Designing a minibinder against a Bacteroidota Crp/Fnr regulator

The target was a Crp/Fnr family transcriptional regulator from Bacteroidota, possibly a single domain of the full protein. Its site ran along a largely hydrophobic helical face, bordered by strands and loops with several charged side chains.

Target sequence: MFNTPELKQDFEKCVQIKKFDEDHIIIEPGQYIKFIPIVKNGCIRVVRQDDDGNEIFLYHIMPGETCALSLTCCSNYRTSEVKTIAEENTQIWAIPVSKYEEWQKFSEWRDFIGLSYQKRFEKLLNVIDDIAFNNLDNRILKYLLHRANATRNDVLHVSHEEIARELNIQRESATRLLKKLKKLGIIETGRNKIKILKKTFEL

The starting minibinder had 78 residues in two helices: MRAFLRLFQAFQEWFRRAVDLLISVRRGRDADDDDDDDDDDDDDRRRRRRRIQEALKELRRAARDLRRELRKFMRRNR

Here is the predicted structure of the unmutated complex.
């Protein structure tokens, strides 16, 4: 994970490997973060959850990355504002939260943290732009493609209710749009299963 | 040491502002989506859209500035 000898040595001493099955919650909103996760294998889905339980998909965390919003909680606020979920079978390196400040003496760690924040800029801005300006057809297809790319699998195990919740739309709207995509030959549907047939389309 | 902690604090403040905008955009979108028939000339929708565009422009500029500061910091290899 790290090349600086003292950092690498301390990482190997303190890190725990944690395993999560698909759909298990890794970080819950409103709870204190007990560790800094770095994805070893698999992928993590990050969502913003409000007080009413509505969820907005933000981005995925890929191998070698950490959740920049979780790092925000480590330094200023102790509870998480985001929910993180294993998108597939996932392994993480779990680092004690105290290491966030302790390892600031290492330039490699500072660089890792800075790049983690930088990567989040574009993703978060894109989510805001999508919600404010993009139509629903584009949002649902974009969501499906993102999830398929993140798992490297064109078959998604997802319900219409889950899609509606994560896109913050009515369930009936999600169902109608998925039927439209099926009619156009862009997806196939089954019980809690969606297979993407086309990654681009013209209407 | 203290200089990069300030840089990270600026990143954290940026993310707080971005999350606030996201929440505001969603709440405004929910109010608009309750209307199921009118898409005619709605000055309130155009005014809200302009405000969101300006806030997004400000966030993009701030992100560019922070990215530039990060690159300077990484170049000094601290």
């Amino acid at each position: 994970m790290f090349n600086t000898p003292e950092l690498k040595q301390d990482f190997e001493k303190c890190v725990q490997i944690k395993k999560f099955d698909e759909d298990h919650i890794i970080i819950e909103p409103g709870q204190y973060i007990k560790f800094i996760p770095i994805v070893k294998n698999g992928c993590i889905r990050v969502v913003r959850q409000d007080d009413d339980g509505n969820e907005i998909f933000l981005y995925h965390i890929m191998p070698g990355e950490t959740c920049a919003l979780s790092l925000t909680c480590c330094s200023n606020y102790r509870t998480s504002e985001v929910k993180t979920i294993a998108e597939e079978n996932t392994q993480i390196w779990a680092i004690p939260v105290s290491k966030y400040e302790e390892w600031q003496k290492f330039s490699e760690w500072r660089d890792f943290i800075g790049l983690s924040y930088q990567k989040r800029f574009e993703k978060l801005l894109n989510v805001i732009d999508d919600i404010a300006f993009n139509n629903l057809d584009n949002r649902i297809l974009k969501y499906l493609l993102h999830r398929a790319n993140a798992t490297r699998n064109d078959v998604l195990h997802v319900s219409h209710e889950e899609i509606a919740r994560e896109l913050n739309i009515q369930r009936e709207s999600a169902t109608r749009l998925l039927k439209k995509l099926k009619k156009l030959g862009i997806i196939e549907t089954g019980r809690n299963k969606i297979k993407i047939l086309k990654k681009t389309f013209e209407l | 040491m203290r200089a990069f902690l300030r840089l990270f604090q600026a990143f954290q403040e940026w993310f707080r502002r971005a999350v606030d905008l996201l929440i505001s955009v969603r709440r405004g979108r929910d109010a608009d989506d309750d209307d199921d028939d009118d898409d005619d000339d709605d000055d309130d929708r155009r005014r809200r859209r302009r405000r969101i565009q300006e806030a997004l422009k400000e966030l993009r500029r701030a992100a560019r500035d922070l990215r530039r500061e990060l690159r300077k910091f990484m170049r000094r290899n601290r």

All structures and effects described here came from computational prediction, and none was confirmed by experiment. Each mutant was compared with the template, the best design up to that point.

The predicted binding outcome for F11Y with W14F, relative to the starting design, was a gain. Both sat on the binder's first helix. F11 had rested against target Y117 and F121, whereas the tyrosine reached A68, L69, Y117 and R120. F14 kept the tryptophan's contacts with target F121 and L125 and added L124. Both rings plausibly suited this nonpolar surface, but the binder also shifted, and neither mutation could be credited alone. This mutant became the template.

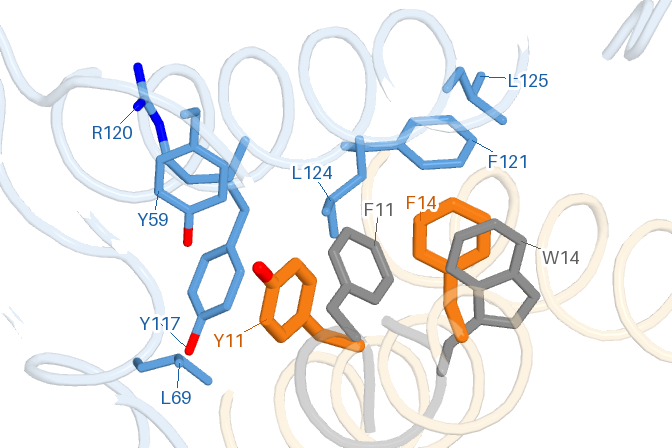
F11Y and W14F near target L69, Y117, R120, F121, L124 and L125, with old side chains gray, new ones orange and target residues blue. Dashes in these pictures mark polar contacts in a single prediction; the text goes by what most predictions agree on, which may be fewer bonds.

The predicted effect of A18L, L21R and R60I on binding was highly detrimental. In the template, A18 and L21 had only grazed target I128, while R60, on the second helix, lay against the like-charged target K198. The mutant could not be placed reliably, leaving no new contacts to interpret. Crowding at 18 or a charge beside the hydrophobic face at 21 may have been responsible. The template was kept.

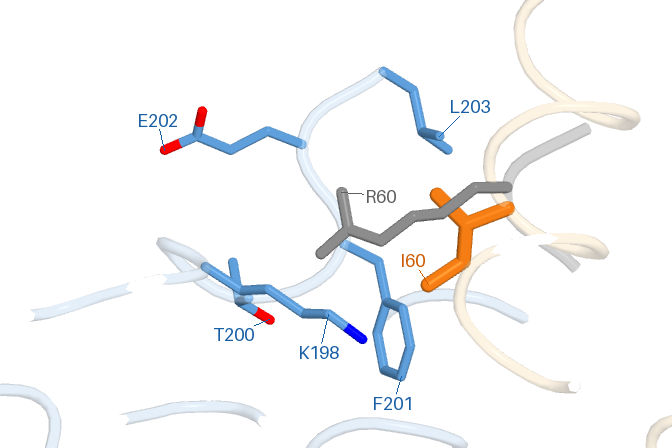
R60I overlaid on the earlier pose, near target K198, F201 and E202.

Due to F14S and L21H, the modelled interaction was undermined. F14 had covered target F121, L124 and L125, and L21 had brushed I128 and F201. Neither replacement held a consistent contact, and the binder moved. Losing the ring from that hydrophobic patch was a likely cost, though the histidine may have contributed. Both mutations were dropped.

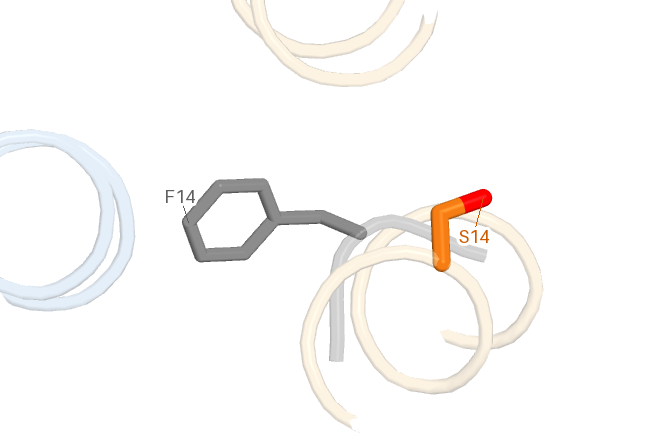
F14S, with the old binder overlaid on the new pose and no target residue near enough to draw.

The verdict on F8Q was improved predicted binding. The phenylalanine, early in the first helix, had lain among the polar target residues T72, N76 and R78. Glutamine stayed against T72, reached Y100, and hydrogen-bonded to S75 and the L71 backbone. As a lone mutation, it offered good evidence that this spot suited an amide better than a nonpolar ring. It was carried into the template.

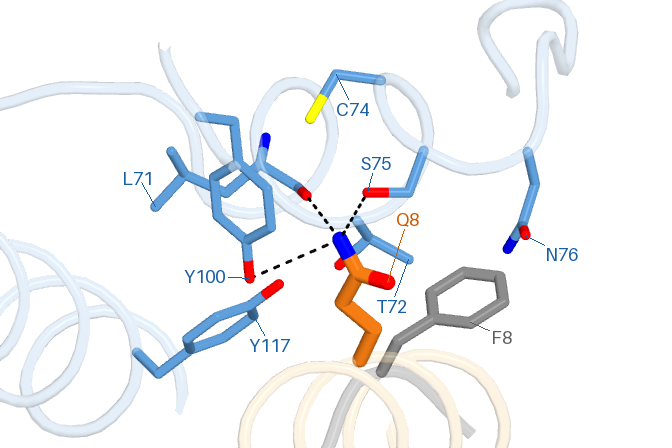
F8Q among target L71, T72, S75, N76 and Y100.

For V19S with L70F, the computed binding outcome was a loss. Serine kept the valine's contact with target R48 and added a hydrogen bond to it. On the second helix, F70 met target G114 and Q118 just as leucine had. These contacts did not explain the decline, and the template stood.

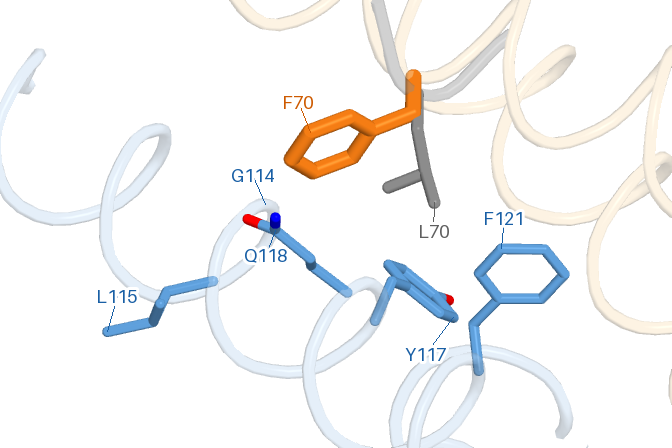
L70F beside target G114, Y117, Q118 and F121.

The effect of R26M on modelled binding was neutral. The arginine, late in the first helix, had leaned on target I56 and hydrogen-bonded to the E55 backbone. Methionine touched target I131 instead, and binder L56 picked up target F201. The arginine's contacts thus appeared replaceable, but the mutation was not adopted.

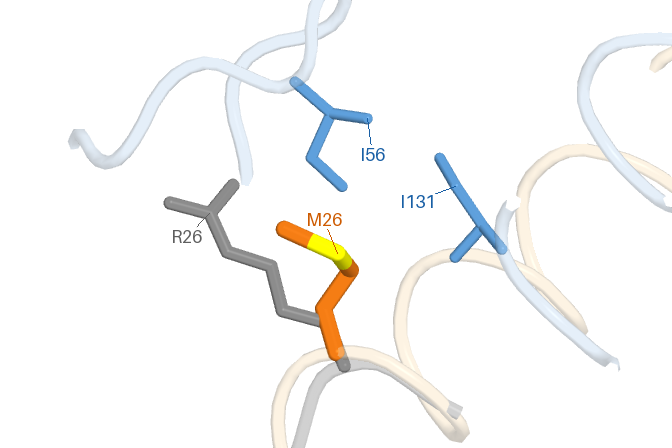
R26M near target I56 and I131, with the old binder overlaid on the new pose.

With R16Q, L21Y and M74F, the predicted interaction was reinforced. R16 had scarcely reached target E81, whereas glutamine hydrogen-bonded to it. Y21 extended the leucine's contact with target I128 to A132, and F74 took over the methionine's place against G114 and L115. Broader nonpolar coverage and the new bond could each have helped, but their shares were not separable. All three entered the template.

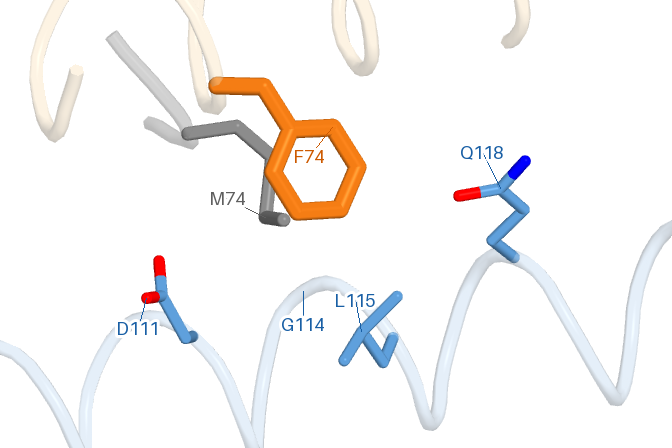
M74F beside target D111, G114, L115 and Q118.

The computed verdict on I23F, D30K and L66T was unchanged binding. F23 added target N54 to the isoleucine's contacts with D50 and I56. Position 30 had no lasting partner with either charge, and T66 met target F121 as leucine had. With the contacts largely preserved, the mutant offered no advantage and was set aside.

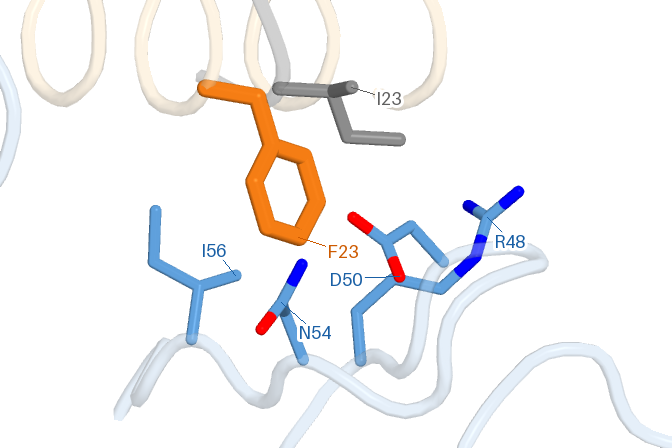
I23F near target R48, D50, N54 and I56.

The binding outcome predicted for F15H with A63T was a loss. F15, midway along the first helix, had nestled against target L58, L69 and V82. Histidine left all three and touched only L124, and binder Q16 lost its bond to target E81. T63 kept the alanine's contact with target F121. The likelier cause was therefore the smaller, more polar ring leaving a hydrophobic cluster, although it was not tested alone. The template was retained.

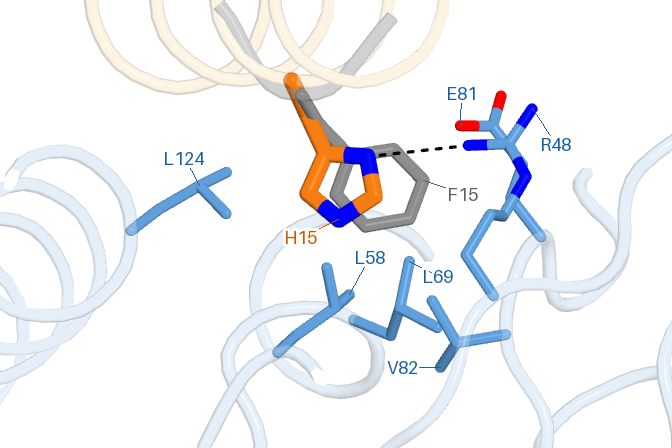
F15H with target L58, L69, V82 and L124.

The expected effect of I23F with R26Q on binding was neutral. The ring at 23 added target R48 and N54 to the existing D50 and I56 contacts. In this template R26 formed a salt bridge with target D50, which glutamine traded for a hydrogen bond to the N168 backbone. This polar margin seemed to accept several arrangements, and neither mutation was kept.

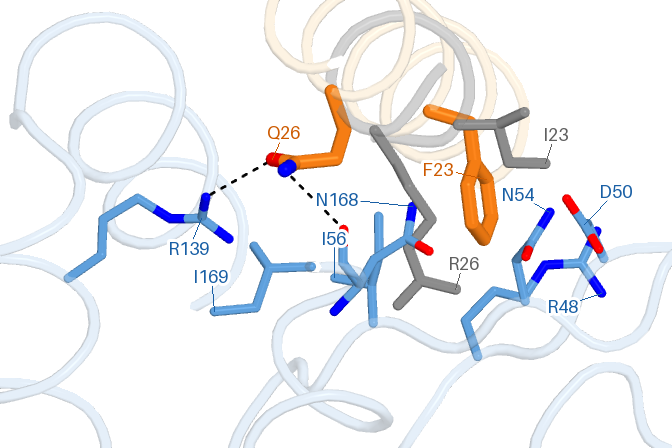
I23F and R26Q near target R48, D50, N54, I56 and N168.

Q16N with L70F left the modelled interaction undisturbed. The shorter asparagine lost the hydrogen bond to target E81, while F70 added Y117 to the leucine's contacts with Q118 and F121. The links from binder Q8 to target S75 and from binder R26 to target D50 also disappeared. Tolerance of L70F here cast suspicion on V19S in the earlier pair, although the templates differed. The template stayed as it was.

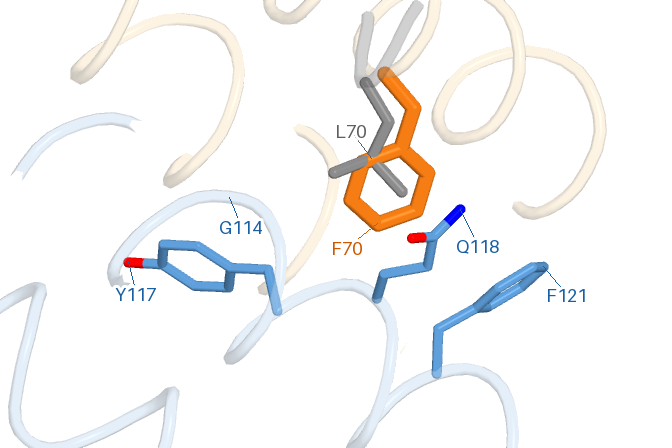
L70F against target G114, Y117, Q118 and F121.

The verdict on R67Y with F73E, both on the second helix, was sharply reduced predicted binding. R67 had lain against target F121, which tyrosine only skimmed. F73 had covered target R110 and G114, but glutamate held neither, despite the arginine's opposite charge. Binder F74 also lost target G114, and binder N77 lost its hydrogen bond to target R110. This end of the helix apparently loosened, though either mutation could have caused it. Both were discarded.

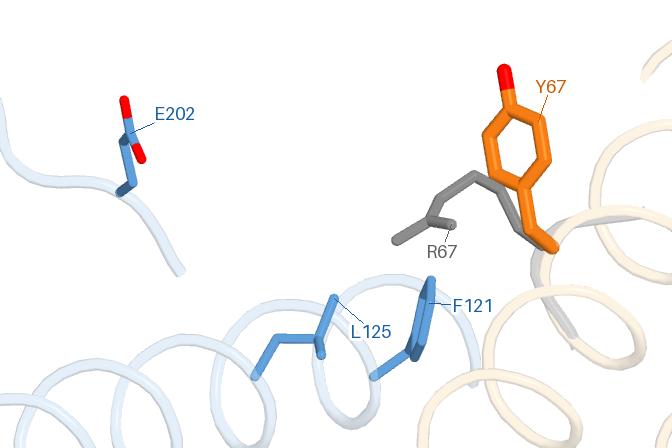
R67Y near target F121, L125 and E202.

For Q12L, R26Q and L59V, the predicted binding outcome was a wash. L12 gave up the glutamine's hydrogen bond to target E81 and merely brushed R78. Q26 lost the salt bridge to target D50 and found no stable substitute, while V59 still met target I128. Binder Q16 also let go of target E81, suggesting that these polar links mattered little, unless new contacts from binder Y21 and L56 compensated. The template did not change.

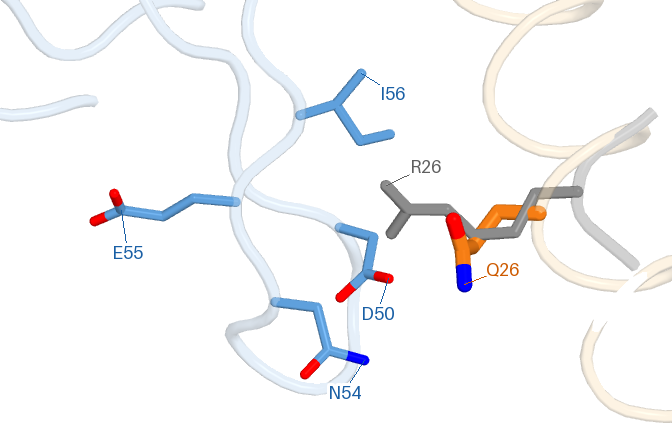
R26Q near target D50, N54, E55 and I56.

The computed effect of L22I with L59E on binding was neutral. I22 kept target I56 and I131 but lost I128, which binder A18 now touched. E59 lay against target I128 as leucine had, perhaps using its methylene groups while its charge remained exposed. Neither mutation was carried forward.

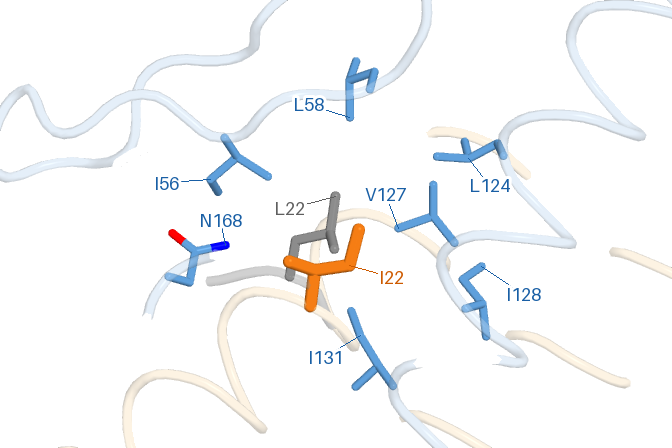
L22I among target I56, I128 and I131.

Due to L7R and R26N, the predicted interaction was severely undermined. L7, near the start of the first helix, had rested on target Y117, and R26 had paired with target D50. The model found no trustworthy placement for the mutant. Since methionine and glutamine had been tolerated at 26, the charge introduced at 7 was the stronger suspect, though asparagine was never tested alone. The template was kept.

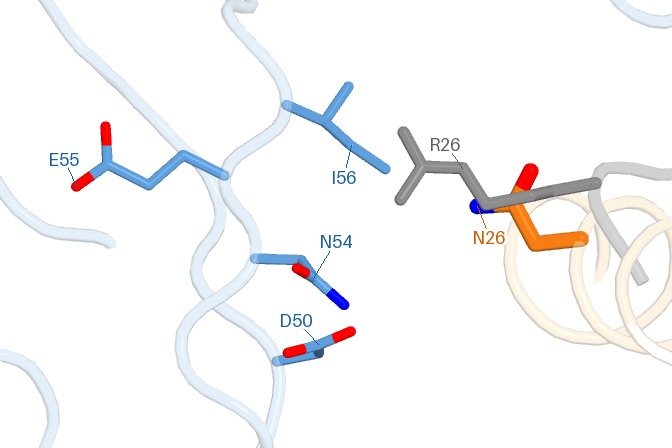
R26N near target D50, N54, E55 and I56.

The best design overall carried F8Q, F11Y, W14F, R16Q, L21Y and M74F. Its predicted binding was far better than that of the start, and its interface was modelled with confidence.

Final sequence: MRAFLRLQQAYQEFFQRAVDYLISVRRGRDADDDDDDDDDDDDDRRRRRRRIQEALKELRRAARDLRRELRKFFRRNR

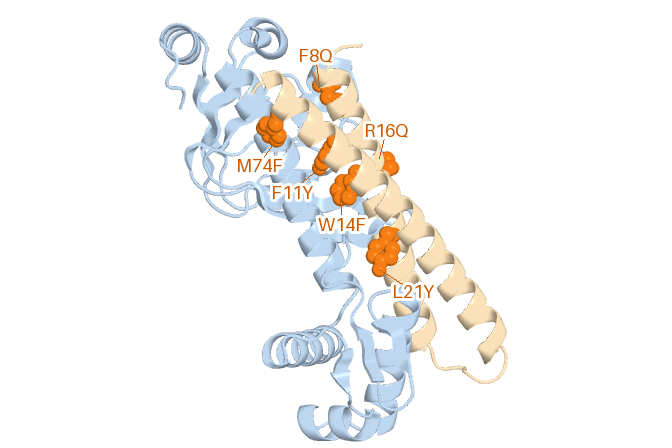
The final complex, with the target pale blue, the binder pale orange and side chains that differ from the start as orange spheres.

The predictions favored an aromatic core on the binder's first helix: Y11 against target A68, L69, Y117 and R120, F14 over F121, L124 and L125, and F15 against L58, L69 and V82. They also favored nonpolar cover on either side, with binder L7 on target Y117, binder Y21 on target I128 and A132, and binder F73 and F74 around target G114. Most of this evidence came from combined mutations. The clearest single preference was for glutamine at binder position 8, within hydrogen-bonding reach of the polar patch around target S75.

Binder positions 12, 16, 22, 23, 26, 30, 59 and 66 accepted the substitutions tried with no net predicted cost, and extra contacts near target D50 brought no gain. The changes to avoid, each seen only within a combination predicted to bind less well, were chiefly smaller polar side chains at 14, 15 and 19, charges at 7, 21 and 73, and possibly added bulk at 18 or tyrosine at 67.